The target is a bacterial ABM domain-containing protein.

Target sequence: MSVLIRFSPPSLTADQYDQAVGRLNEAGVFPADGLDYEICYGSDDNLRVSQVWDTREQLDAFGARLTPILSELGINPGEPEILEVHNVIHRGERG

Starting antibody Fv, numbered sequentially along each chain: VH: QVQLVQSGAEVKKPGSSVKVSCKASGYNIRSYPIEWVRQAPGQGLEWMGIIDPFDDKTDYNQRFKGRVTITADESTSTAYMELSSLRSEDTAVYYCARPIVFGIGHLGLWGQGTLVTVSS VL: DIVMTQTPLSLSVTPGQPASISCRSSQSLVYDGDLNLLHWYLQKPGQSPQLLIYEASYRFSGVPDRFSGSGSGTDFTLKISRVEAEDVGVYYCMQSLEGPYTFGQGTKLEIK

Structure prediction before any mutation:
Amino acid sequence: MSVLIRFSPPSLTADQYDQAVGRLNEAGVFPADGLDYEICYGSDDNLRVSQVWDTREQLDAFGARLTPILSELGINPGEPEILEVHNVIHRGERG
Amino acid sequence: QVQLVQSGAEVKKPGSSVKVSCKASGYNIRSYPIEWVRQAPGQGLEWMGIIDPFDDKTDYNQRFKGRVTITADESTSTAYMELSSLRSEDTAVYYCARPIVFGIGHLGLWGQGTLVTVSS
Amino acid sequence: DIVMTQTPLSLSVTPGQPASISCRSSQSLVYDGDLNLLHWYLQKPGQSPQLLIYEASYRFSGVPDRFSGSGSGTDFTLKISRVEAEDVGVYYCMQSLEGPYTFGQGTKLEIK
């Protein structure tokens, strides 16, 4: 079952996001198995992140890698929501 | 504020059942599993089982096989643990708990505990 | 089931002195090559357990830096660099590698 996770941190800057991605890359986490999309959006002080995963289990495995990195960087992920994906229409597709 | 708030203490007779509630607030209960841990007086912690409200999957400690049922109700943001065929050794404080980040198995958020006393 | 063994089961410490608690698992707790699914909790008198250390060595939010965790595989240690009166209670290790999740027996820490 495909899932979307929505992070709405109380505070997240572009520099913090870039540092987190850098640490995940250094740890060999990316490319992550089952990650379809990651999108970081919003203003510099209030960025949000959404990801679409092929399975909840792959998301959970990623979370195990993500949590210590966010702690090291002082990033509070908030309480992310995990929702069932009904449909995704990719670039060039018909709905 | 993110919280787990449990139902009040209960006194039960041997052979009966108890159903303890755990109400979640400040987050989407569907996004995180709820786990149940008990502690007999003066004893250590014993994991009872887990429910993932997202897909309703449960896993139980084999020690409680056939006696424990864990459920969740998204519409009321409440998880439940029911223990049947109670014995005196089931006297314990029962805790609900949740991971600090989804799906990695540590328990960062705990309810206040519910004392269940089983006496003849 | 994975058996978790803590030593010592009881510890009496003069304030300001260090304390060390050992946890041994009956099988390796390594997940995905390098994560150790071993966690430490403190239960203060009359309270619910509270998370101190997750994944062997990471301090949970708000936990003082006098607490540290180390170890890998089957052998893990929780250290308190300088024990304070608020540190009294029972310390538990827990594994989350395989269900049923299991706790150590607990280590009671007291001030002498």
């Amino acid at each position: 079952m495909s899932v979307l996770i929505r992070f709405s941190p109380p505070s997240l800057t572009a520099d913090q996001y870039d540092q987190a991605v850098g640490r995940l890359n250094e740890a060999g986490v990316f490319p992550a198995d089952g990650l379809d999309y990651e999108i970081c959006y919003g203003s510099d002080d209030n960025l949000r992140v959404s990801q679409v995963w092929d399975t909840r289990e792959q998301l959970d495995a990623f979370g195990a890698r993500l949590t210590p990195i966010l702690s090291e960087l002082g990033i509070n992920p908030g309480e992310p929501e995990i929702l069932e994906v009904h449909n995704v229409i990719h670039r060039g597709e018909r709905g | 504020q993110v919280q787990l708030v449990q139902s009040g203490a209960e006194v039960k007779k041997p052979g009966s059942s108890v159903k303890v509630s755990c109400k979640a607030s400040g987050y989407n209960i569907r996004s995180y599993p709820i786990e149940w841990v008990r502690q007999a007086p003066g004893q250590g912690l014993e994991w009872m089982g887990i429910i993932d409200p997202f897909d309703d999957k449960t896993d139980y400690n084999q020690r409680f096989k056939g006696r424990v049922t864990i459920t969740a109700d998204e519409s009321t943001s409440t998880a439940y643990m029911e223990l049947s065929s109670l014995r005196s050794e089931d006297t314990a404080v029962y805790y609900c708990a949740r991971p600090i980040v989804f799906g990695i198995g540590h328990l960062g958020l705990w309810g206040q505990g519910t004392l269940v006393t089983v006496s003849s | 089931d994975i058996v978790m063994t803590q030593t010592p089961l009881s510890l009496s410490v003069t304030p300001g002195q260090p304390a060390s608690i050992s946890c041994r698992s009956s099988q390796s707790l390594v997940y995905d090559g390098d994560l150790n699914l071993l966690h430490w909790y403190l239960q203060k008198p009359g309270q619910s357990p509270q998370l101190l250390i997750y994944e062997a060595s990471y301090r949970f939010s708000g936990v003082p830096d006098r607490f540290s965790g180390s170890g890998s595989g089957t052998d893990f240690t929780l250290k308190i660099s300088r024990v304070e009166a608020e540190d009294v209670g029972v310390y538990y290790c827990m594994q989350s590698l395989e269900g049923p999740y299991t706790f150590g027996q607990g280590t009671k820490l007291e001030i002498k």

All structures and binding outcomes here are computed predictions, not measurements.

Trial 1 is light-chain D32P, in CDR-L1. The aspartate makes a salt bridge and a backbone hydrogen bond with target R65. If built, would this variant outbind the starting design?

Prediction: Probably not; they would be about even. Proline has no steady target contact, and light-chain D34 also loses its salt bridge to R65, suggesting that these charge pairs add little. The start remains the working design.

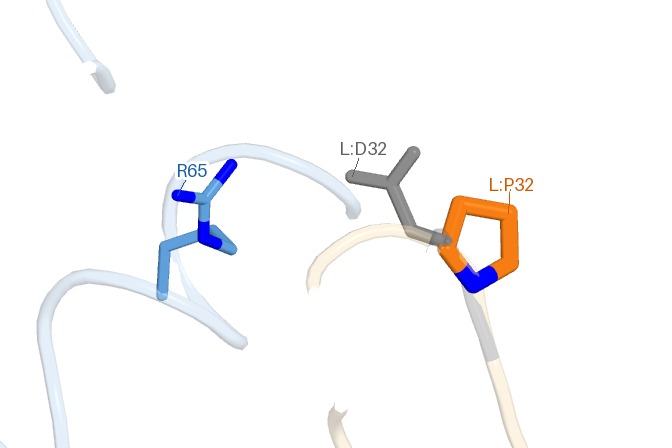
Light-chain D32P beside target R65, with the old side chain gray, the new one orange and target residues blue. Throughout, dashed lines are the polar contacts of just the one model drawn; the text counts only contacts that most of the models share.

Trial 2 is heavy-chain Y32E, in CDR-H1, where tyrosine grazes target R56, E79 and P80. Does the substitution make the antibody less effective at binding?

Prediction: Yes, less effective. The variant cannot be placed reliably on the target, so its contacts are unknown. Losing the ring or bringing a negative charge near E79 may be responsible. Tyrosine stays.

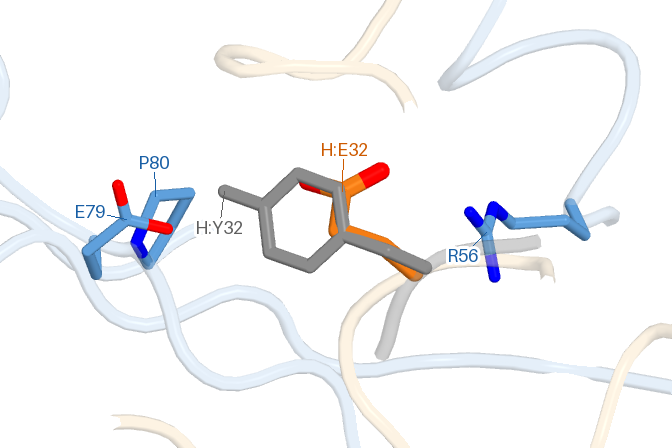
Heavy-chain Y32E with target R56, E79 and P80.

Trial 3 is heavy-chain F102P, in CDR-H3. The phenylalanine rests on a largely nonpolar patch formed by target I5, F7, L59, D60, G63, P80 and I82. Say we put proline here: gain, loss or no real change in binding?

Prediction: No real change. Proline touches only I82. Heavy-chain Y32 gains a hydrogen bond to target E79, while heavy-chain S31 loses its bond to target R56. The ring apparently contributes less than its reach suggests. The working design is unchanged.

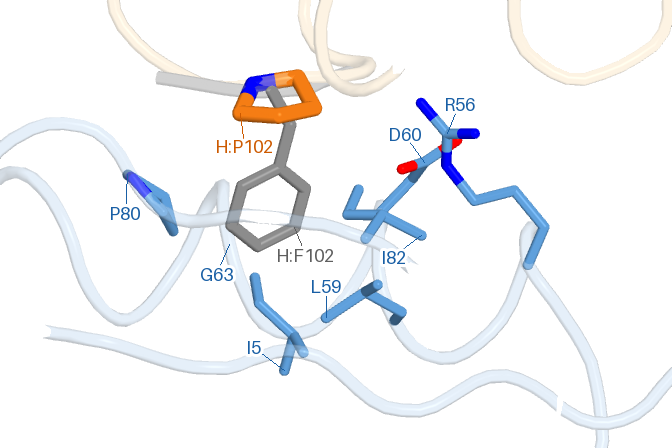
Heavy-chain F102P with target I5, R56, L59, D60, G63, P80 and I82.

Trial 4, heavy-chain F102V, replaces the same ring on the same patch with a small, branched side chain. Good or bad for binding?

Prediction: Good. Valine sits against target I5, L59, G63 and I82, while heavy-chain V101 and I104 now reach target P80 and D60, respectively. A smaller residue may let the loop settle, with valine preserving nonpolar contact that proline gives up. F102V enters the working design.

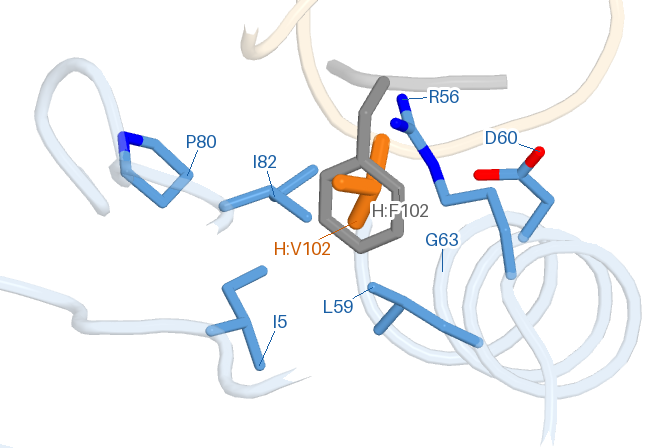
Heavy-chain F102V with target I5, R56, L59, D60, G63, P80 and I82.

Trial 5 is heavy-chain I100F, in CDR-H3, where isoleucine only brushes target T67 and E79. Would this variant beat the working design at binding?

Prediction: Probably not; they would be about level. The ring lies against T67 and heavy-chain I104 reaches target A64, but heavy-chain N28 loses contact with target E81. These shifts may cancel out. Isoleucine stays.

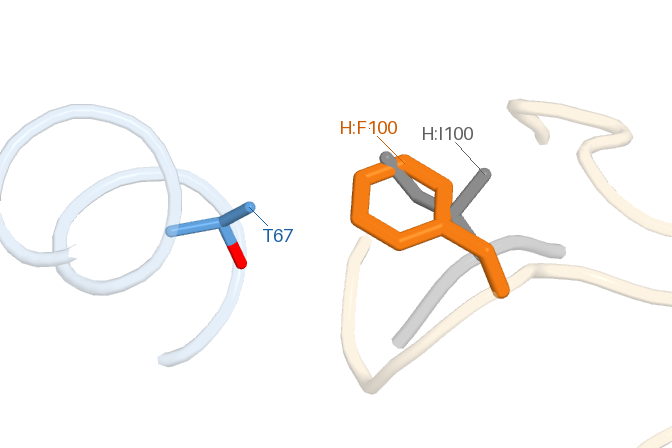
Heavy-chain I100F beside target T67.

Trial 6 is heavy-chain V101F/I104L, both in CDR-H3. The valine touches target loop residues P77 and P80, and the isoleucine touches target D60, on a helix. Does the pair make binding less effective?

Prediction: No, more effective. Phenylalanine keeps both prolines and adds target F7, L66 and L70, while leucine spans target D60, A61 and A64. Heavy-chain S31 loses contact with target E81, and heavy-chain Y32 loses a hydrogen bond to the P80 backbone. Burying more nonpolar surface probably outweighs these losses, though neither substitution can be credited alone. Both are carried forward.

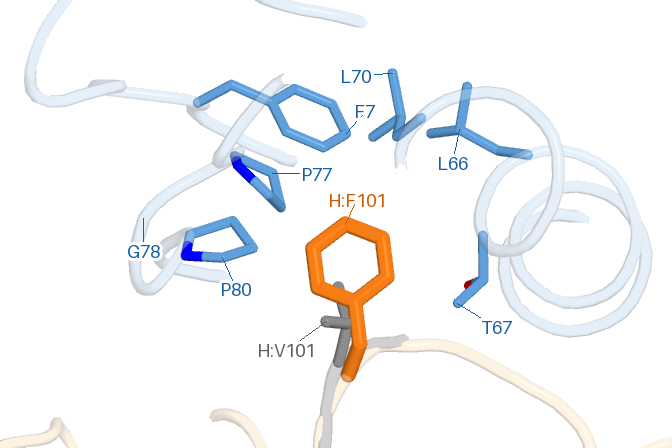
Heavy-chain V101F with target F7, L66, T67, L70, P77, G78 and P80.

Trial 7 is heavy-chain F101M, replacing the ring that meets target F7, L66, L70, P77 and P80. Say we make this swap: does binding gain, lose or hold steady?

Prediction: It holds about steady. Methionine touches target T67, P77 and P80, and the heavy-chain S31 and Y32 contacts lost in trial 6 return. A flexible nonpolar side chain seems an adequate stand-in, but the working design keeps phenylalanine.

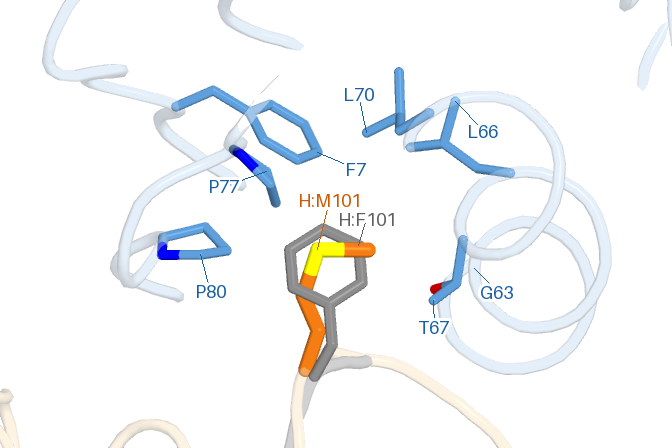
Heavy-chain F101M with target F7, G63, L66, T67, L70, P77 and P80.

Trial 8 is heavy-chain Y32H/H106Q. The tyrosine skims target R56, E79 and P80, while the CDR-H3 histidine has no lasting target contact. Is the pair good or bad for binding?

Prediction: Bad. The new histidine still skims R56 and E79, and glutamine makes no steady contact, so the contacts explain little. Together with trial 2, this hints that tyrosine supports the binding loops, although H106Q could also be responsible. Neither is kept.

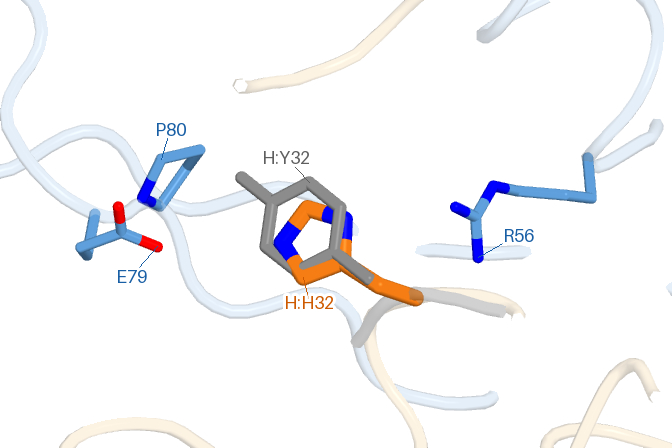
Heavy-chain Y32H with target R56, E79 and P80.

Trial 9 is light-chain Y58V, in CDR-L2, where tyrosine leans on target helix residue P68. Assuming it were built, would this variant outbind the working design?

Prediction: Probably not; it would fall short. Valine still touches P68, but heavy-chain F54 loses contact with target I82. A flat aromatic ring may cover the proline better than valine can. Tyrosine is retained.

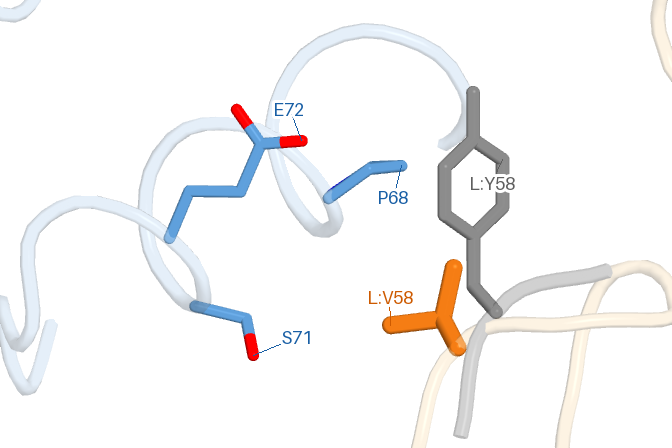
Light-chain Y58V with target P68, S71 and E72.

Trial 10 is light-chain Y54T/E55M. The framework tyrosine rests on target T67, and the CDR-L2 glutamate on target A64. Do these substitutions leave the antibody less effective at binding?

Prediction: Yes, less effective. Threonine scarcely reaches T67, methionine only grazes target A64, T67 and P68, and heavy-chain L104 loses target A61. Looser packing along the helix probably outweighs gains elsewhere, including a salt bridge from heavy-chain R30 to target E84. The substitutions' effects cannot be separated, and both are dropped.

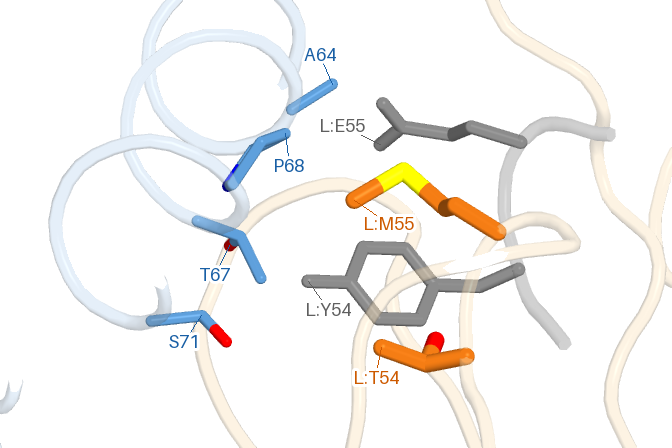
Light-chain Y54T/E55M with target A64, T67, P68 and S71.

Trial 11 is heavy-chain F101W, enlarging the ring that lies among target F7, L66, L70, P77 and P80. Suppose we engineer it in: gain, loss or no real change in binding?

Prediction: No real change. Tryptophan meets target F7, G63, L66 and P80. Among other shifts, heavy-chain Y32 regains its bond to the P80 backbone and heavy-chain L104 loses target A61. The site appears to accept several large nonpolar shapes. Phenylalanine stays.

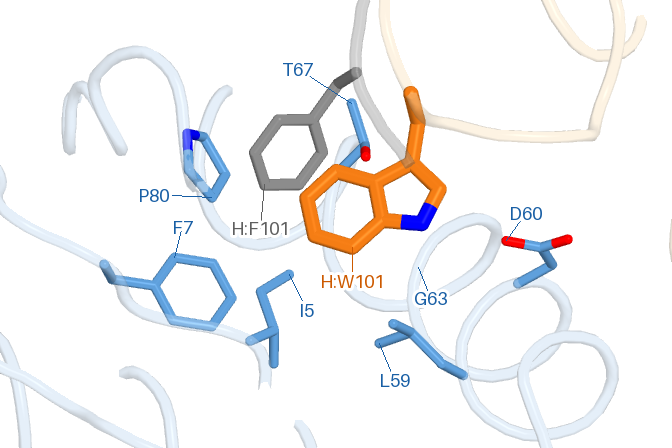
Heavy-chain F101W with target I5, F7, L59, D60, G63, T67 and P80.

Trial 12 is heavy-chain S31N, in CDR-H1. Serine touches target I82, hydrogen-bonds to that residue's backbone, and uses its own backbone to bond with target R56. Good or bad for binding?

Prediction: Good. Asparagine keeps the R56 bond and I82 packing, and bonds to the backbone of target P80 instead of I82. Its size may fit better here, even though heavy-chain R98 loses its salt bridge to target E79, and heavy-chain F101 and V102 lose target L66 and I5, respectively. S31N joins the working design.

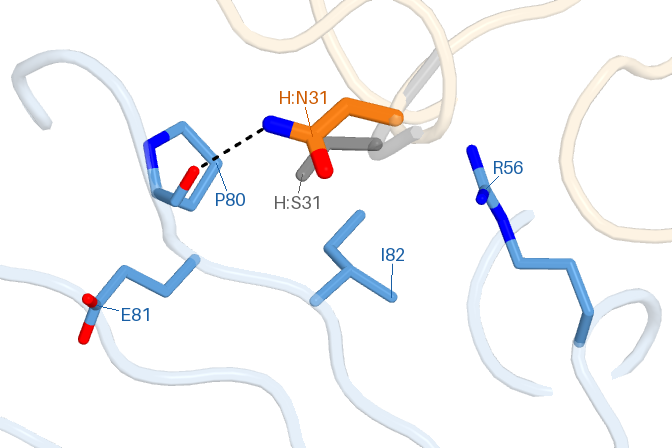
Heavy-chain S31N with target R56, P80, E81 and I82.

Trial 13 is heavy-chain N31T, replacing the asparagine that engages target R56, P80 and I82. If made, would this variant bind better than the working design?

Prediction: Probably not; they would be about even. Threonine keeps the R56 and I82 contacts without the P80 bond, and heavy-chain F101 regains target L66. That hydrogen bond therefore seems dispensable, and slightly more bulk than serine may be what matters. Asparagine stays.

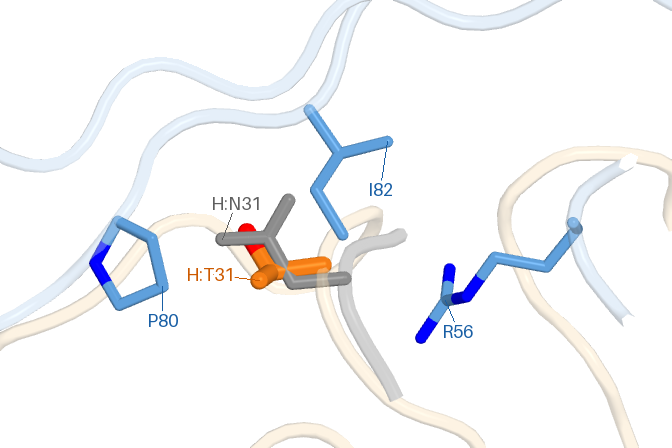
Heavy-chain N31T with target R56, P80 and I82.

Trial 14 is heavy-chain I100F again, where isoleucine now has no steady target contact. Does the substitution render binding less effective?

Prediction: No, more effective. The ring lies against target T67, as in trial 5, but this time no contact is lost elsewhere. The intervening substitutions may have positioned the loop to benefit from it. I100F is carried forward.

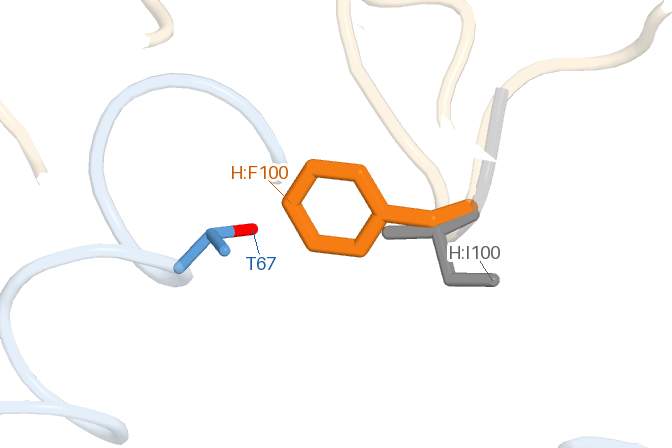
Heavy-chain I100F beside target T67.

Trial 15 is heavy-chain D55L, in CDR-H2, where aspartate makes no consistent contact with the target. Say we introduce leucine: gain, loss or no real change in binding?

Prediction: No real change. Leucine only brushes target M1 and R56, probably burying too little surface to matter. Aspartate stays.

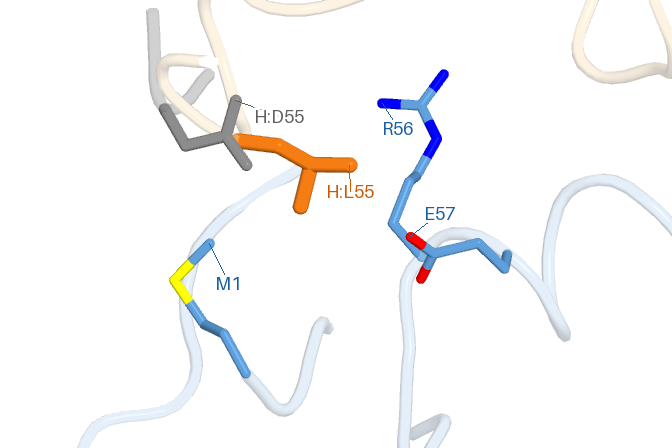
Heavy-chain D55L with target M1, R56 and E57.

The best design in the series carries heavy-chain S31N/I100F/V101F/F102V/I104L with an unchanged light chain, and is predicted to bind far better than the start.

Its sequence: VH: QVQLVQSGAEVKKPGSSVKVSCKASGYNIRNYPIEWVRQAPGQGLEWMGIIDPFDDKTDYNQRFKGRVTITADESTSTAYMELSSLRSEDTAVYYCARPFFVGLGHLGLWGQGTLVTVSS VL: DIVMTQTPLSLSVTPGQPASISCRSSQSLVYDGDLNLLHWYLQKPGQSPQLLIYEASYRFSGVPDRFSGSGSGTDFTLKISRVEAEDVGVYYCMQSLEGPYTFGQGTKLEIK

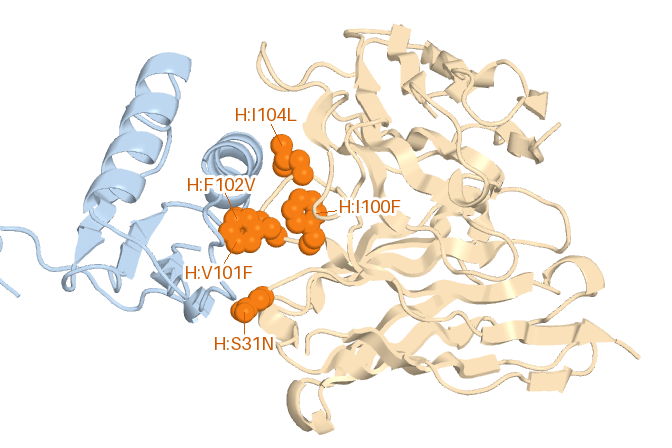
The final complex, with the target pale blue, the antibody pale orange and side chains that differ from the start as orange spheres.

Against this target, the predictions favor a nonpolar CDR-H3 with side chains sized to their sites. Heavy-chain 101 suits a large one against target F7, P77 and P80, with phenylalanine, methionine and tryptophan about equal. Heavy-chain 102, over target L59 and G63, does better with valine than with phenylalanine or proline. Heavy-chain L104 covers target D60, A61 and A64, though it is never tested alone, and heavy-chain F100 on target T67 helps only in the later setting.

Around this core, they favor asparagine or threonine at heavy-chain 31, beside target R56 and I82, and an aromatic light-chain Y58 over target P68. Heavy-chain F54 on target M1, V3, L83 and E84, and light-chain L35 on target A64 and R65, also form part of the modelled interface but are never varied. The salt bridges to R65 appear less important. The changes to avoid, by these predictions, are shrinking light-chain Y58, replacing light-chain Y54 and E55 together, and giving up heavy-chain Y32, however lightly it touches the target.